The binder, a nanobody, covered a patch of strands and neighbouring loops on a lipocalin-like domain-containing protein from Chitinophaga, a surface that mixes hydrophobic, polar and charged side chains. All structures and outcomes described here were computed, and none was measured.

Target sequence: MRTLILLFAAALMGACSSRSDNNAPGSVPAGTWRVTHFSERGSDETGDFSGYVFTFAANGSATAVKATTSKTGSWSMSSNNTRFNIDFGAKTDANKPLGELTDDWVIISITNNEIKLTDDNTSSAEFLTFGKN

Starting nanobody, numbered sequentially rather than by an antibody scheme: QVQLQESGGGLVQPGGSLRLSCAASGRIDSDSVASWFRQAPGKEREFVAVAPLGIDKTFYADSVQGRFTVSRDDAKNTVYLQMNSLKPEDTAVYYCAIENISSSVPSEIYWGQGTQVTVSS

The two are predicted to dock like this:
């Protein structure tokens, strides 16, 4: 029947099906993004990213722009949609704050308006959220 | 606003167990992250465990892996740290912290006042 073209928003667990999950492998919703949360081992460092605007282009390019300064890096998503990889260069004092975002992040969730990530290293307590502008 | 109250600390012999509780007065939800930290005298505060409440995964410091376990009781708005096989080097003030990682909530970490754990014979 024609209904099957689905249309529902809630993700369901395996025994219960709903259906169509709109997250396709390798995609990030279009638009610009800002860091709304960044913490590391109980220290809130979100303010270090104030004023930065981020994009994640389909070709794997990532950009971070603050005022007249910009930096280009890369991003990718694992084929099973469990990782969101970001590379803005090495994690060094000279490359802060953007180098702090370089990691193979574990995806908590990605929606049209929010990208929530965590680090899977043991002993790590890092959390990173982008909100859409 | 979230207010946190730790409890369950005390004096215990090496090899013993304690369960710490962290009761929250505000709402905690699947966008919350619960964490435990500790600070021994003369040392900096260090990470013990972290549990993002929206996923079924908890991360532990190497020094406590296999001995400590985080759990929670959503009905009581409470997070627990079960500490087994305690060692003298586990002696510290233990703190819980709650942060919300949703993009729709201002970034902020709430801290409890701490509870003393002493492991001594």
């Amino acid at each position: 029947m024609r209904t099957l073209i689905l249309l529902f928003a809630a993700a369901l667990m395996g025994a219960c099906s709903s259906r169509s999950d709109n997250n396709a492998p390798g995609s990030v919703p279009a638009g610009t993004w800002r860091v709304t949360h960044f913490s590391e081992r109980g220290s809130d460092e979100t303010g270090d990213f104030s004023g930065y605007v981020f994009t994640f282009a389909a070709n794997g390019s990532a950009t971070a722009v603050k005022a007249t300064t910009s930096k280009t890096g890369s991003w990718s998503m694992s084929s099973n949609n469990t990782r969101f990889n970001i590379d803005f260069g090495a994690k060094t004092d000279a490359n802060k704050p953007l180098g702090e975002l370089t990691d193979d992040w574990v995806i908590i969730s990605i929606t049209n308006n929010e990208i929530k990530l965590t680090d899977d290293n043991t002993s790590s307590a890092e959390f990173l959220t982008f909100g859409k502008n | 606003q979230v207010q946190l109250q730790e409890s369950g600390g005390g004096l215990v012999q090496p090899g013993g167990s304690l369960r710490l509780s962290c009761a929250a007065s505000g709402r905690i939800d699947s966008d919350s992250v619960a964490s435990w930290f500790r600070q021994a005298p003369g040392k900096e505060r260090e990470f013990v465990a972290v549990a993002p409440l929206g996923i079924d995964k908890t991360f532990y410091a190497d020094s406590v892996q296999g001995r400590f376990t985080v759990s929670r009781d959503d009905a009581k708005n409470t997070v627990y740290l079960q500490m087994n096989s305690l060692k003298p080097e586990d002696t510290a003030v233990y703190y819980c912290a709650i942060e919300n990682i949703s993009s729709s909530v201002p970034s902020e970490i709430y801290w409890g006042q701490g509870t003393q754990v002493t492991v001594s014979s």

At the start, the binder's CDR1 and CDR2 lay over the target's I108, K116 and F127. CDR3 reached the target's H37, E114 and T46, while framework residues rested against the loops around G42 and S123.

## Round 1: position 33

Changing V to W at position 33 made predicted binding far weaker. The binder's V33, in CDR1, had packed against the target's F127, but with tryptophan the model could not place the binder reliably. The large ring probably did not fit.

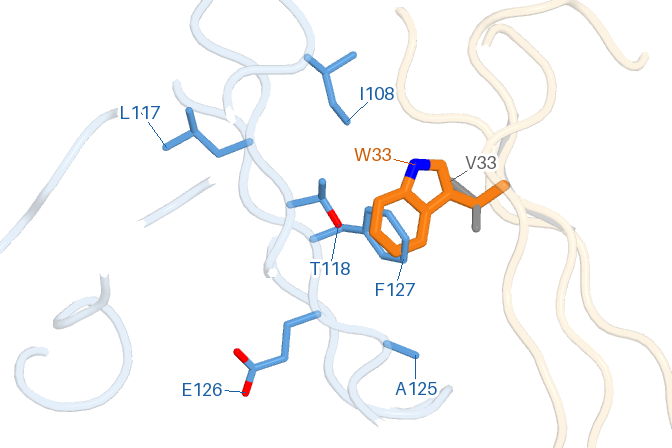
V to W at position 33, laid onto the earlier pose near target I108, T118 and F127, with the old side chain gray, the new one orange and the target blue. Throughout, dashed lines are the polar contacts of just the one model drawn; the text goes by what most predictions agree on, which may be fewer bonds.

## Round 2: position 31

With D to N at position 31, in CDR1, predicted binding was about the same. A salt bridge to the target's K116 became a hydrogen bond, and the binder's F59 gained contact with the target's T122. The negative charge appeared dispensable, but the change was not kept.

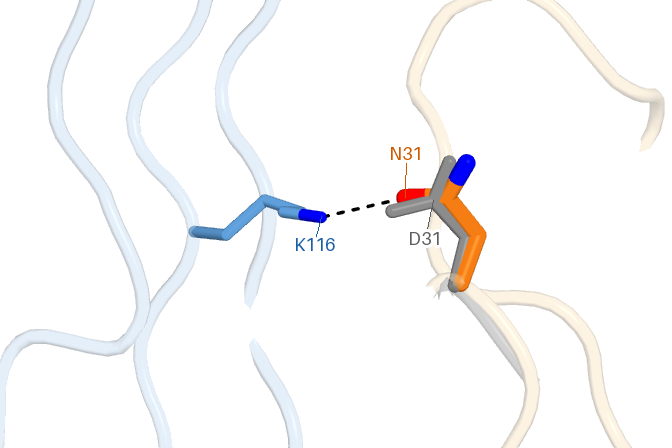
D to N at position 31, beside target K116.

## Round 3: position 33

The variant with V to K at position 33 was far less likely to bind, by the model. No trustworthy pose emerged. A long, charged side chain plausibly suited the hydrophobic spot beside the target's F127 poorly.

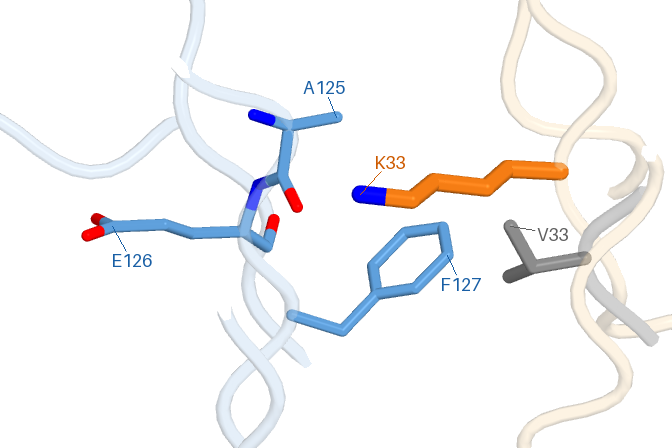
V to K at position 33, near target A125, E126 and F127.

## Round 4: position 33

V to P at position 33 underperformed badly in silico, again leaving the pose uncertain. Proline is compact but restricts the backbone and lacks an amide hydrogen. Valine seemed to supply the size, hydrophobicity and backbone geometry needed against the target's F127.

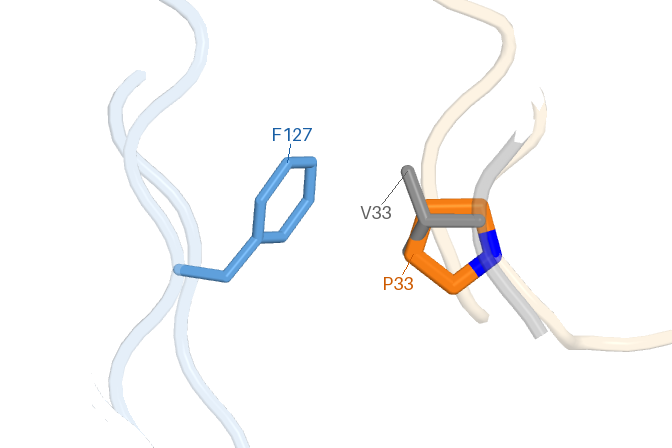
V to P at position 33, laid onto the earlier pose beside target F127.

## Round 5: position 31

D to S at position 31 left predicted binding essentially level. Serine, like asparagine, hydrogen-bonded to the target's K116, suggesting that a neutral polar partner sufficed. Elsewhere, the binder's R45 reached the backbone of target R41, E99 met target F127, and V50 left target A125. The starting design remained the best design so far.

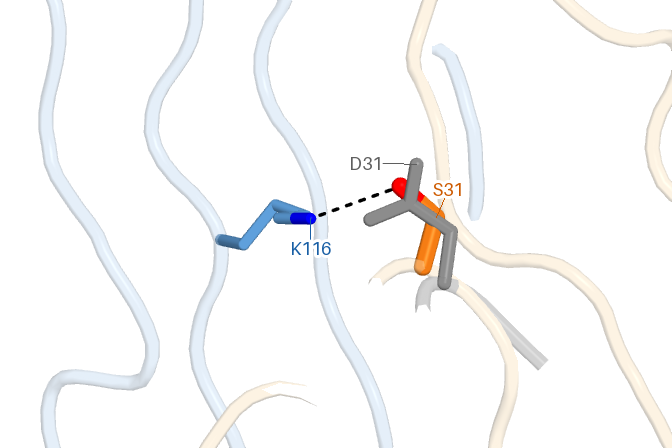
D to S at position 31, beside target K116.

## Round 6: position 53

The design with L to W at position 53, in CDR2, was predicted to bind better and became the best design so far. Neither side chain touched the target consistently, so the contacts did not explain the gain. An effect on loop shape was one possibility.

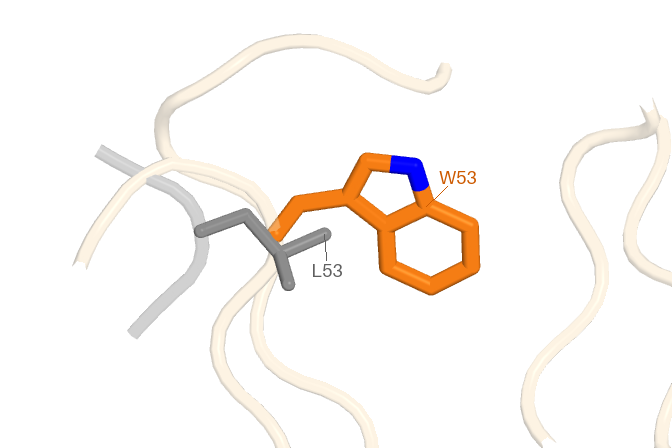
L to W at position 53, with no target residue close enough to draw.

## Round 7: position 107

S to A at position 107, in CDR3, made no real difference in silico and was not kept. Serine had hydrogen-bonded to the target's H37, D44 and T46, whereas alanine simply packed against H37 and T46. Those bonds may have added little, since such groups can also bond to water.

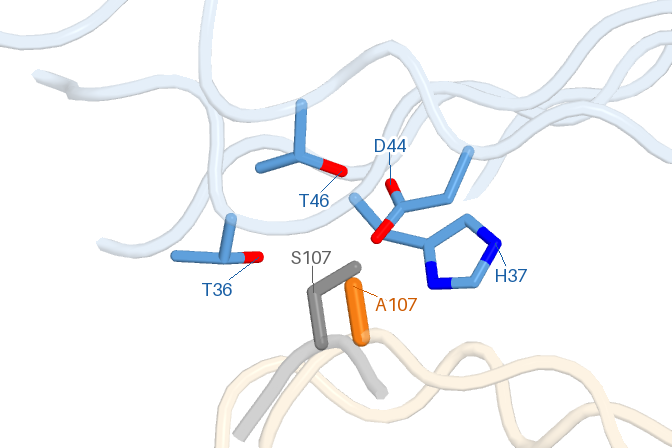
S to A at position 107, among target H37, D44 and T46.

## Round 8: position 103

After S to A at position 103, also in CDR3, the design was about as likely to bind, by the model. Alanine lost the side-chain hydrogen bond to the target's E114 but preserved the backbone bond and the packing against T36 and E114. The hydroxyl seemed optional, though serine stayed.

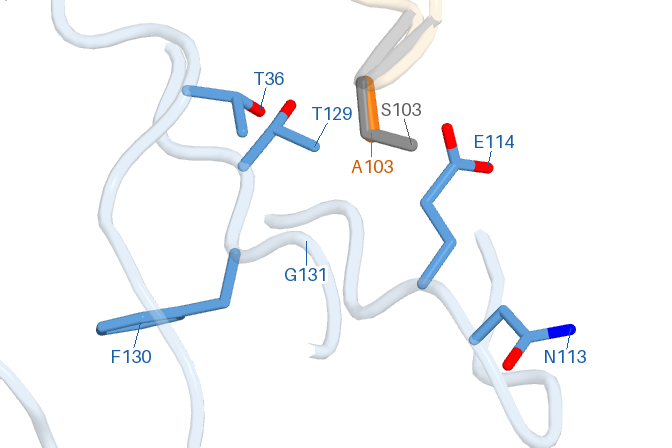
S to A at position 103, near target T36 and E114.

## Round 9: position 99

Predicted binding was weaker with E to W at position 99, in CDR3. Glutamate had hydrogen-bonded to the target's H37 and S39; tryptophan only packed against them and F127. The binder's V33 lost target F127, and S107 lost target T46. The ring may have both removed useful polar bonds and displaced its neighbours.

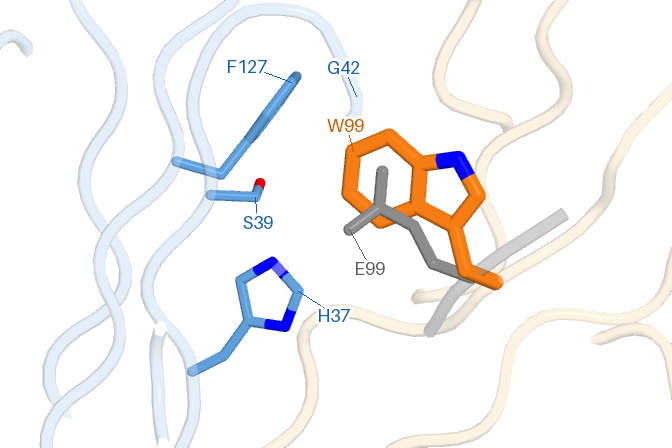
E to W at position 99, near target H37, S39 and F127.

## Round 10: position 103

S to K at position 103 underperformed the best design so far in silico. Lysine added contact with the target's N113 and G131, but lost serine's side-chain bond to E114 and formed no salt bridge. Because alanine had tolerated losing that bond, lysine's bulk or charge was the likelier problem.

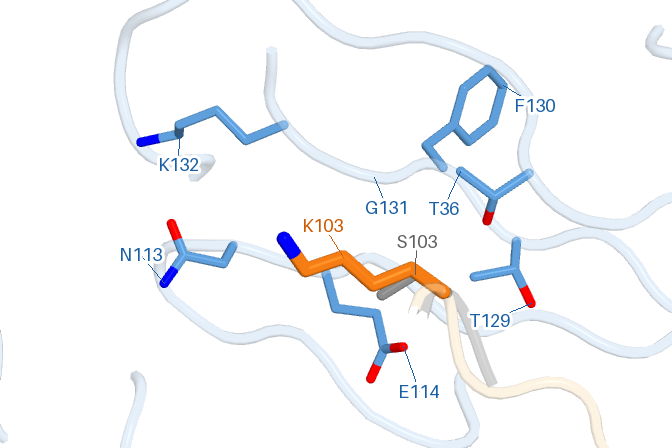
S to K at position 103, near target T36, N113, E114 and G131.

## Round 11: position 52

P to G at position 52, in CDR2, gave stronger predicted binding and was carried forward with W53. Proline had touched the target's F127 in the starting design but no longer did so steadily, and glycine made no lasting contact either. The binder's V50 lost target F127, and D31 sat close to the like-charged target E114. Neither shift explained the gain; removing proline may have relaxed the loop.

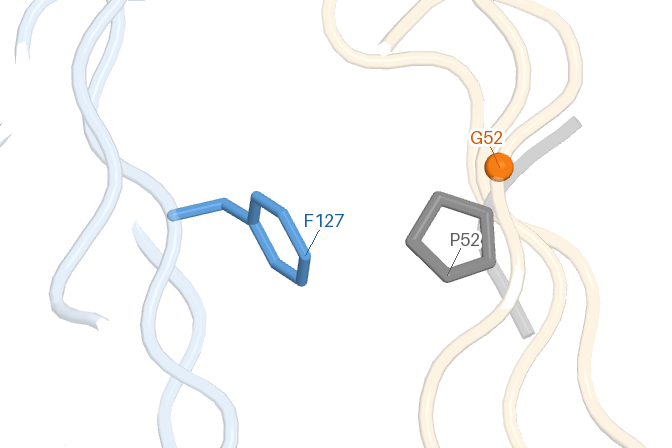
P to G at position 52, near target F127.

## Round 12: position 107

With S to Y at position 107, the design was predicted to bind far worse. Tyrosine lay against the target's H37, S39 and D44 without serine's hydrogen bonds or its contact with T46. The binder's I109 lost target D44, although V50 regained target F127. Since alanine had been tolerated, crowding was the more plausible cause.

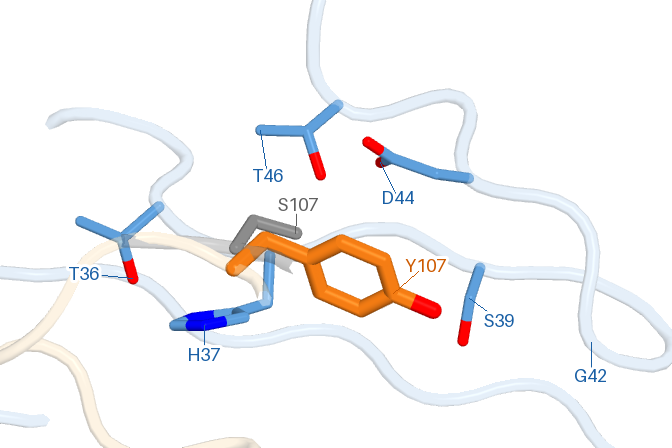
S to Y at position 107, among target H37, S39, D44 and T46.

## Round 13: position 103

S to A at position 103, now alongside G52, again left predicted binding about unchanged and was not adopted. The backbone bond to the target's E114 survived, and the binder's neighbouring S102 gained a hydrogen bond to E114, perhaps standing in for the missing hydroxyl. The binder's E99 stopped packing against target H37.

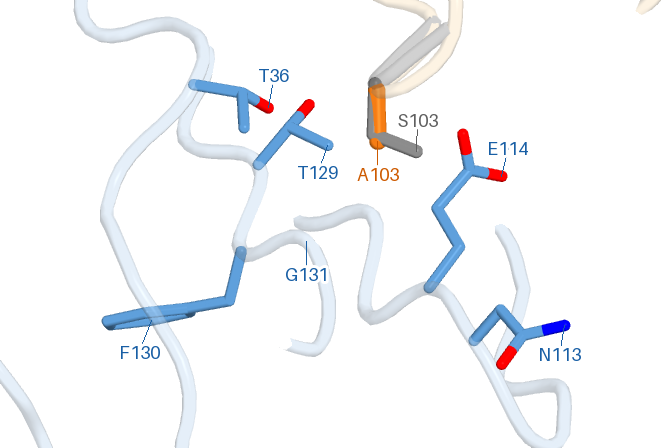
S to A at position 103, near target T36 and E114.

## Round 14: position 52

G to F at position 52 outperformed the glycine design in silico and became the best design so far. Where glycine had made no steady contact, phenylalanine packed against the target's I108, T118 and F127. The binder's V50 also regained target F127, and F47 met target S123. The ring probably helped by covering a largely hydrophobic patch on the strands.

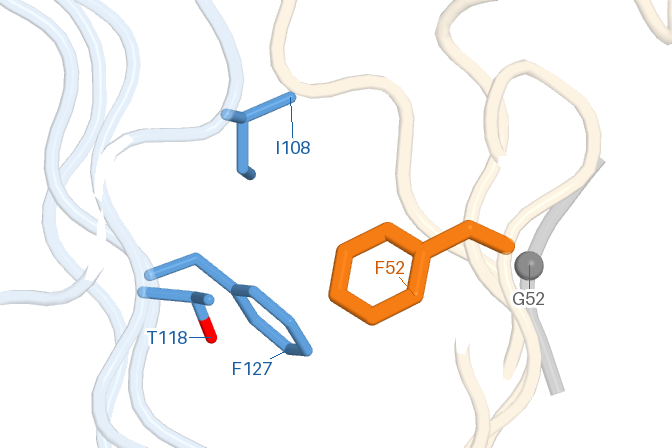
G to F at position 52, against target I108, T118 and F127.

## Round 15: position 101

I to F at position 101, in CDR3, was predicted to bind worse. Phenylalanine retained isoleucine's packing against the target's H37, K116 and F127 and its backbone bond to T129, and also reached I108. The contacts alone did not explain the decline, but the flat ring may have fitted less well than the branched chain.

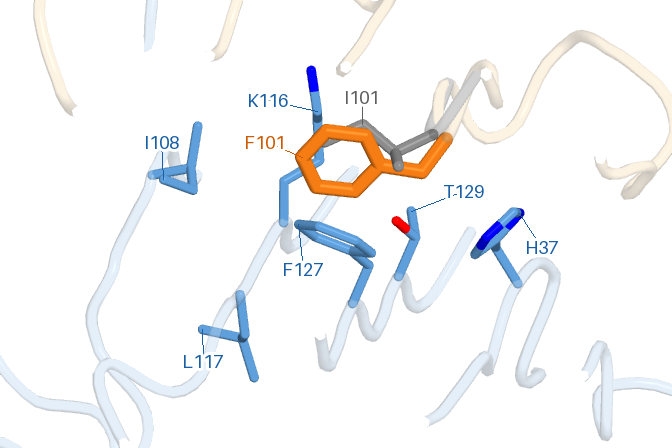
I to F at position 101, near target H37, I108, K116, F127 and T129.

## Round 16: position 52

Changing F to V at position 52 made the design less likely to bind, by the model. Valine still touched the target's I108 and F127 but not T118, suggesting that phenylalanine's greater reach mattered. F52 stayed.

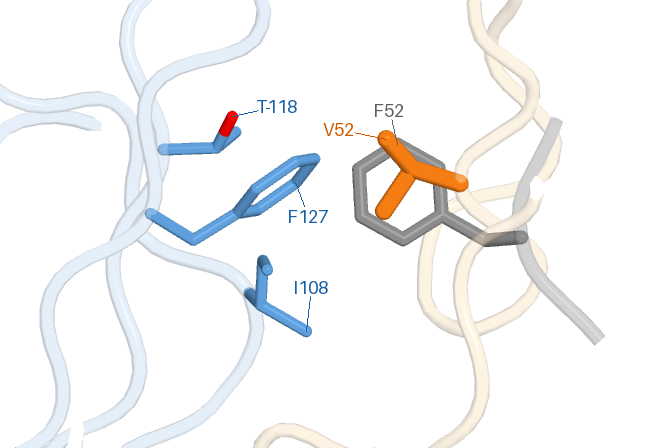
F to V at position 52, near target I108, T118 and F127.

## Round 17: position 107

S to A at position 107, this time with F52 present, left predicted binding much as it was. Alanine again gave up the hydrogen bonds to the target's H37, D44 and T46 while staying against H37 and T46. Small size appeared to matter more than polarity, and serine was retained.

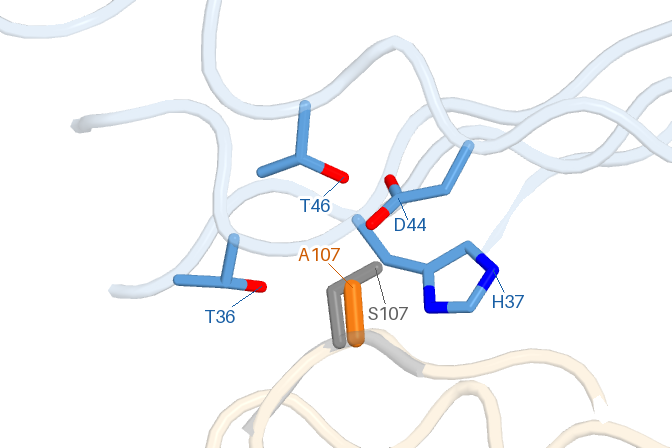
S to A at position 107, among target H37, D44 and T46.

## What the predictions favor

The best design overall came from round 14. It differed from the start by L to W at position 53 and P to F at position 52, reached by way of glycine. It was predicted to bind far better than the start, with a confidently modelled interface.

Final nanobody: QVQLQESGGGLVQPGGSLRLSCAASGRIDSDSVASWFRQAPGKEREFVAVAFWGIDKTFYADSVQGRFTVSRDDAKNTVYLQMNSLKPEDTAVYYCAIENISSSVPSEIYWGQGTQVTVSS

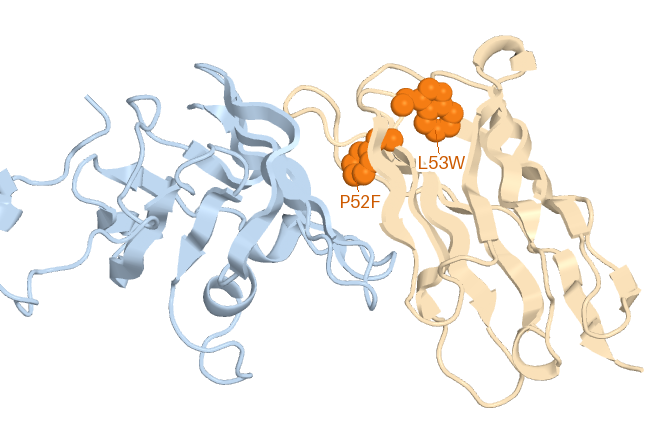
The final complex, with the target pale blue, the binder pale orange and the side chains that differ from the start as orange spheres.

The predictions favor a hydrophobic cluster around the target's F127: valine at binder position 33, isoleucine at 101, and phenylalanine at 52, which also covers target I108 and T118. They favor tryptophan over leucine at 53, for reasons the contacts leave open. The binder's framework residues F37, F47 and W111 rest on the target's loops, but were never varied.

Around that cluster, the model prefers glutamate to tryptophan at 99, bonding to the target's H37 and S39. It accepts aspartate, asparagine or serine at 31, facing the target's K116, and a small side chain, serine or alanine, at 103 and 107. It disfavors tryptophan, lysine or proline at 33, phenylalanine at 101, lysine at 103 and tyrosine at 107. Added bulk was predicted to help in CDR2, where there seemed to be room, and to hurt wherever it was tried in CDR1 and CDR3.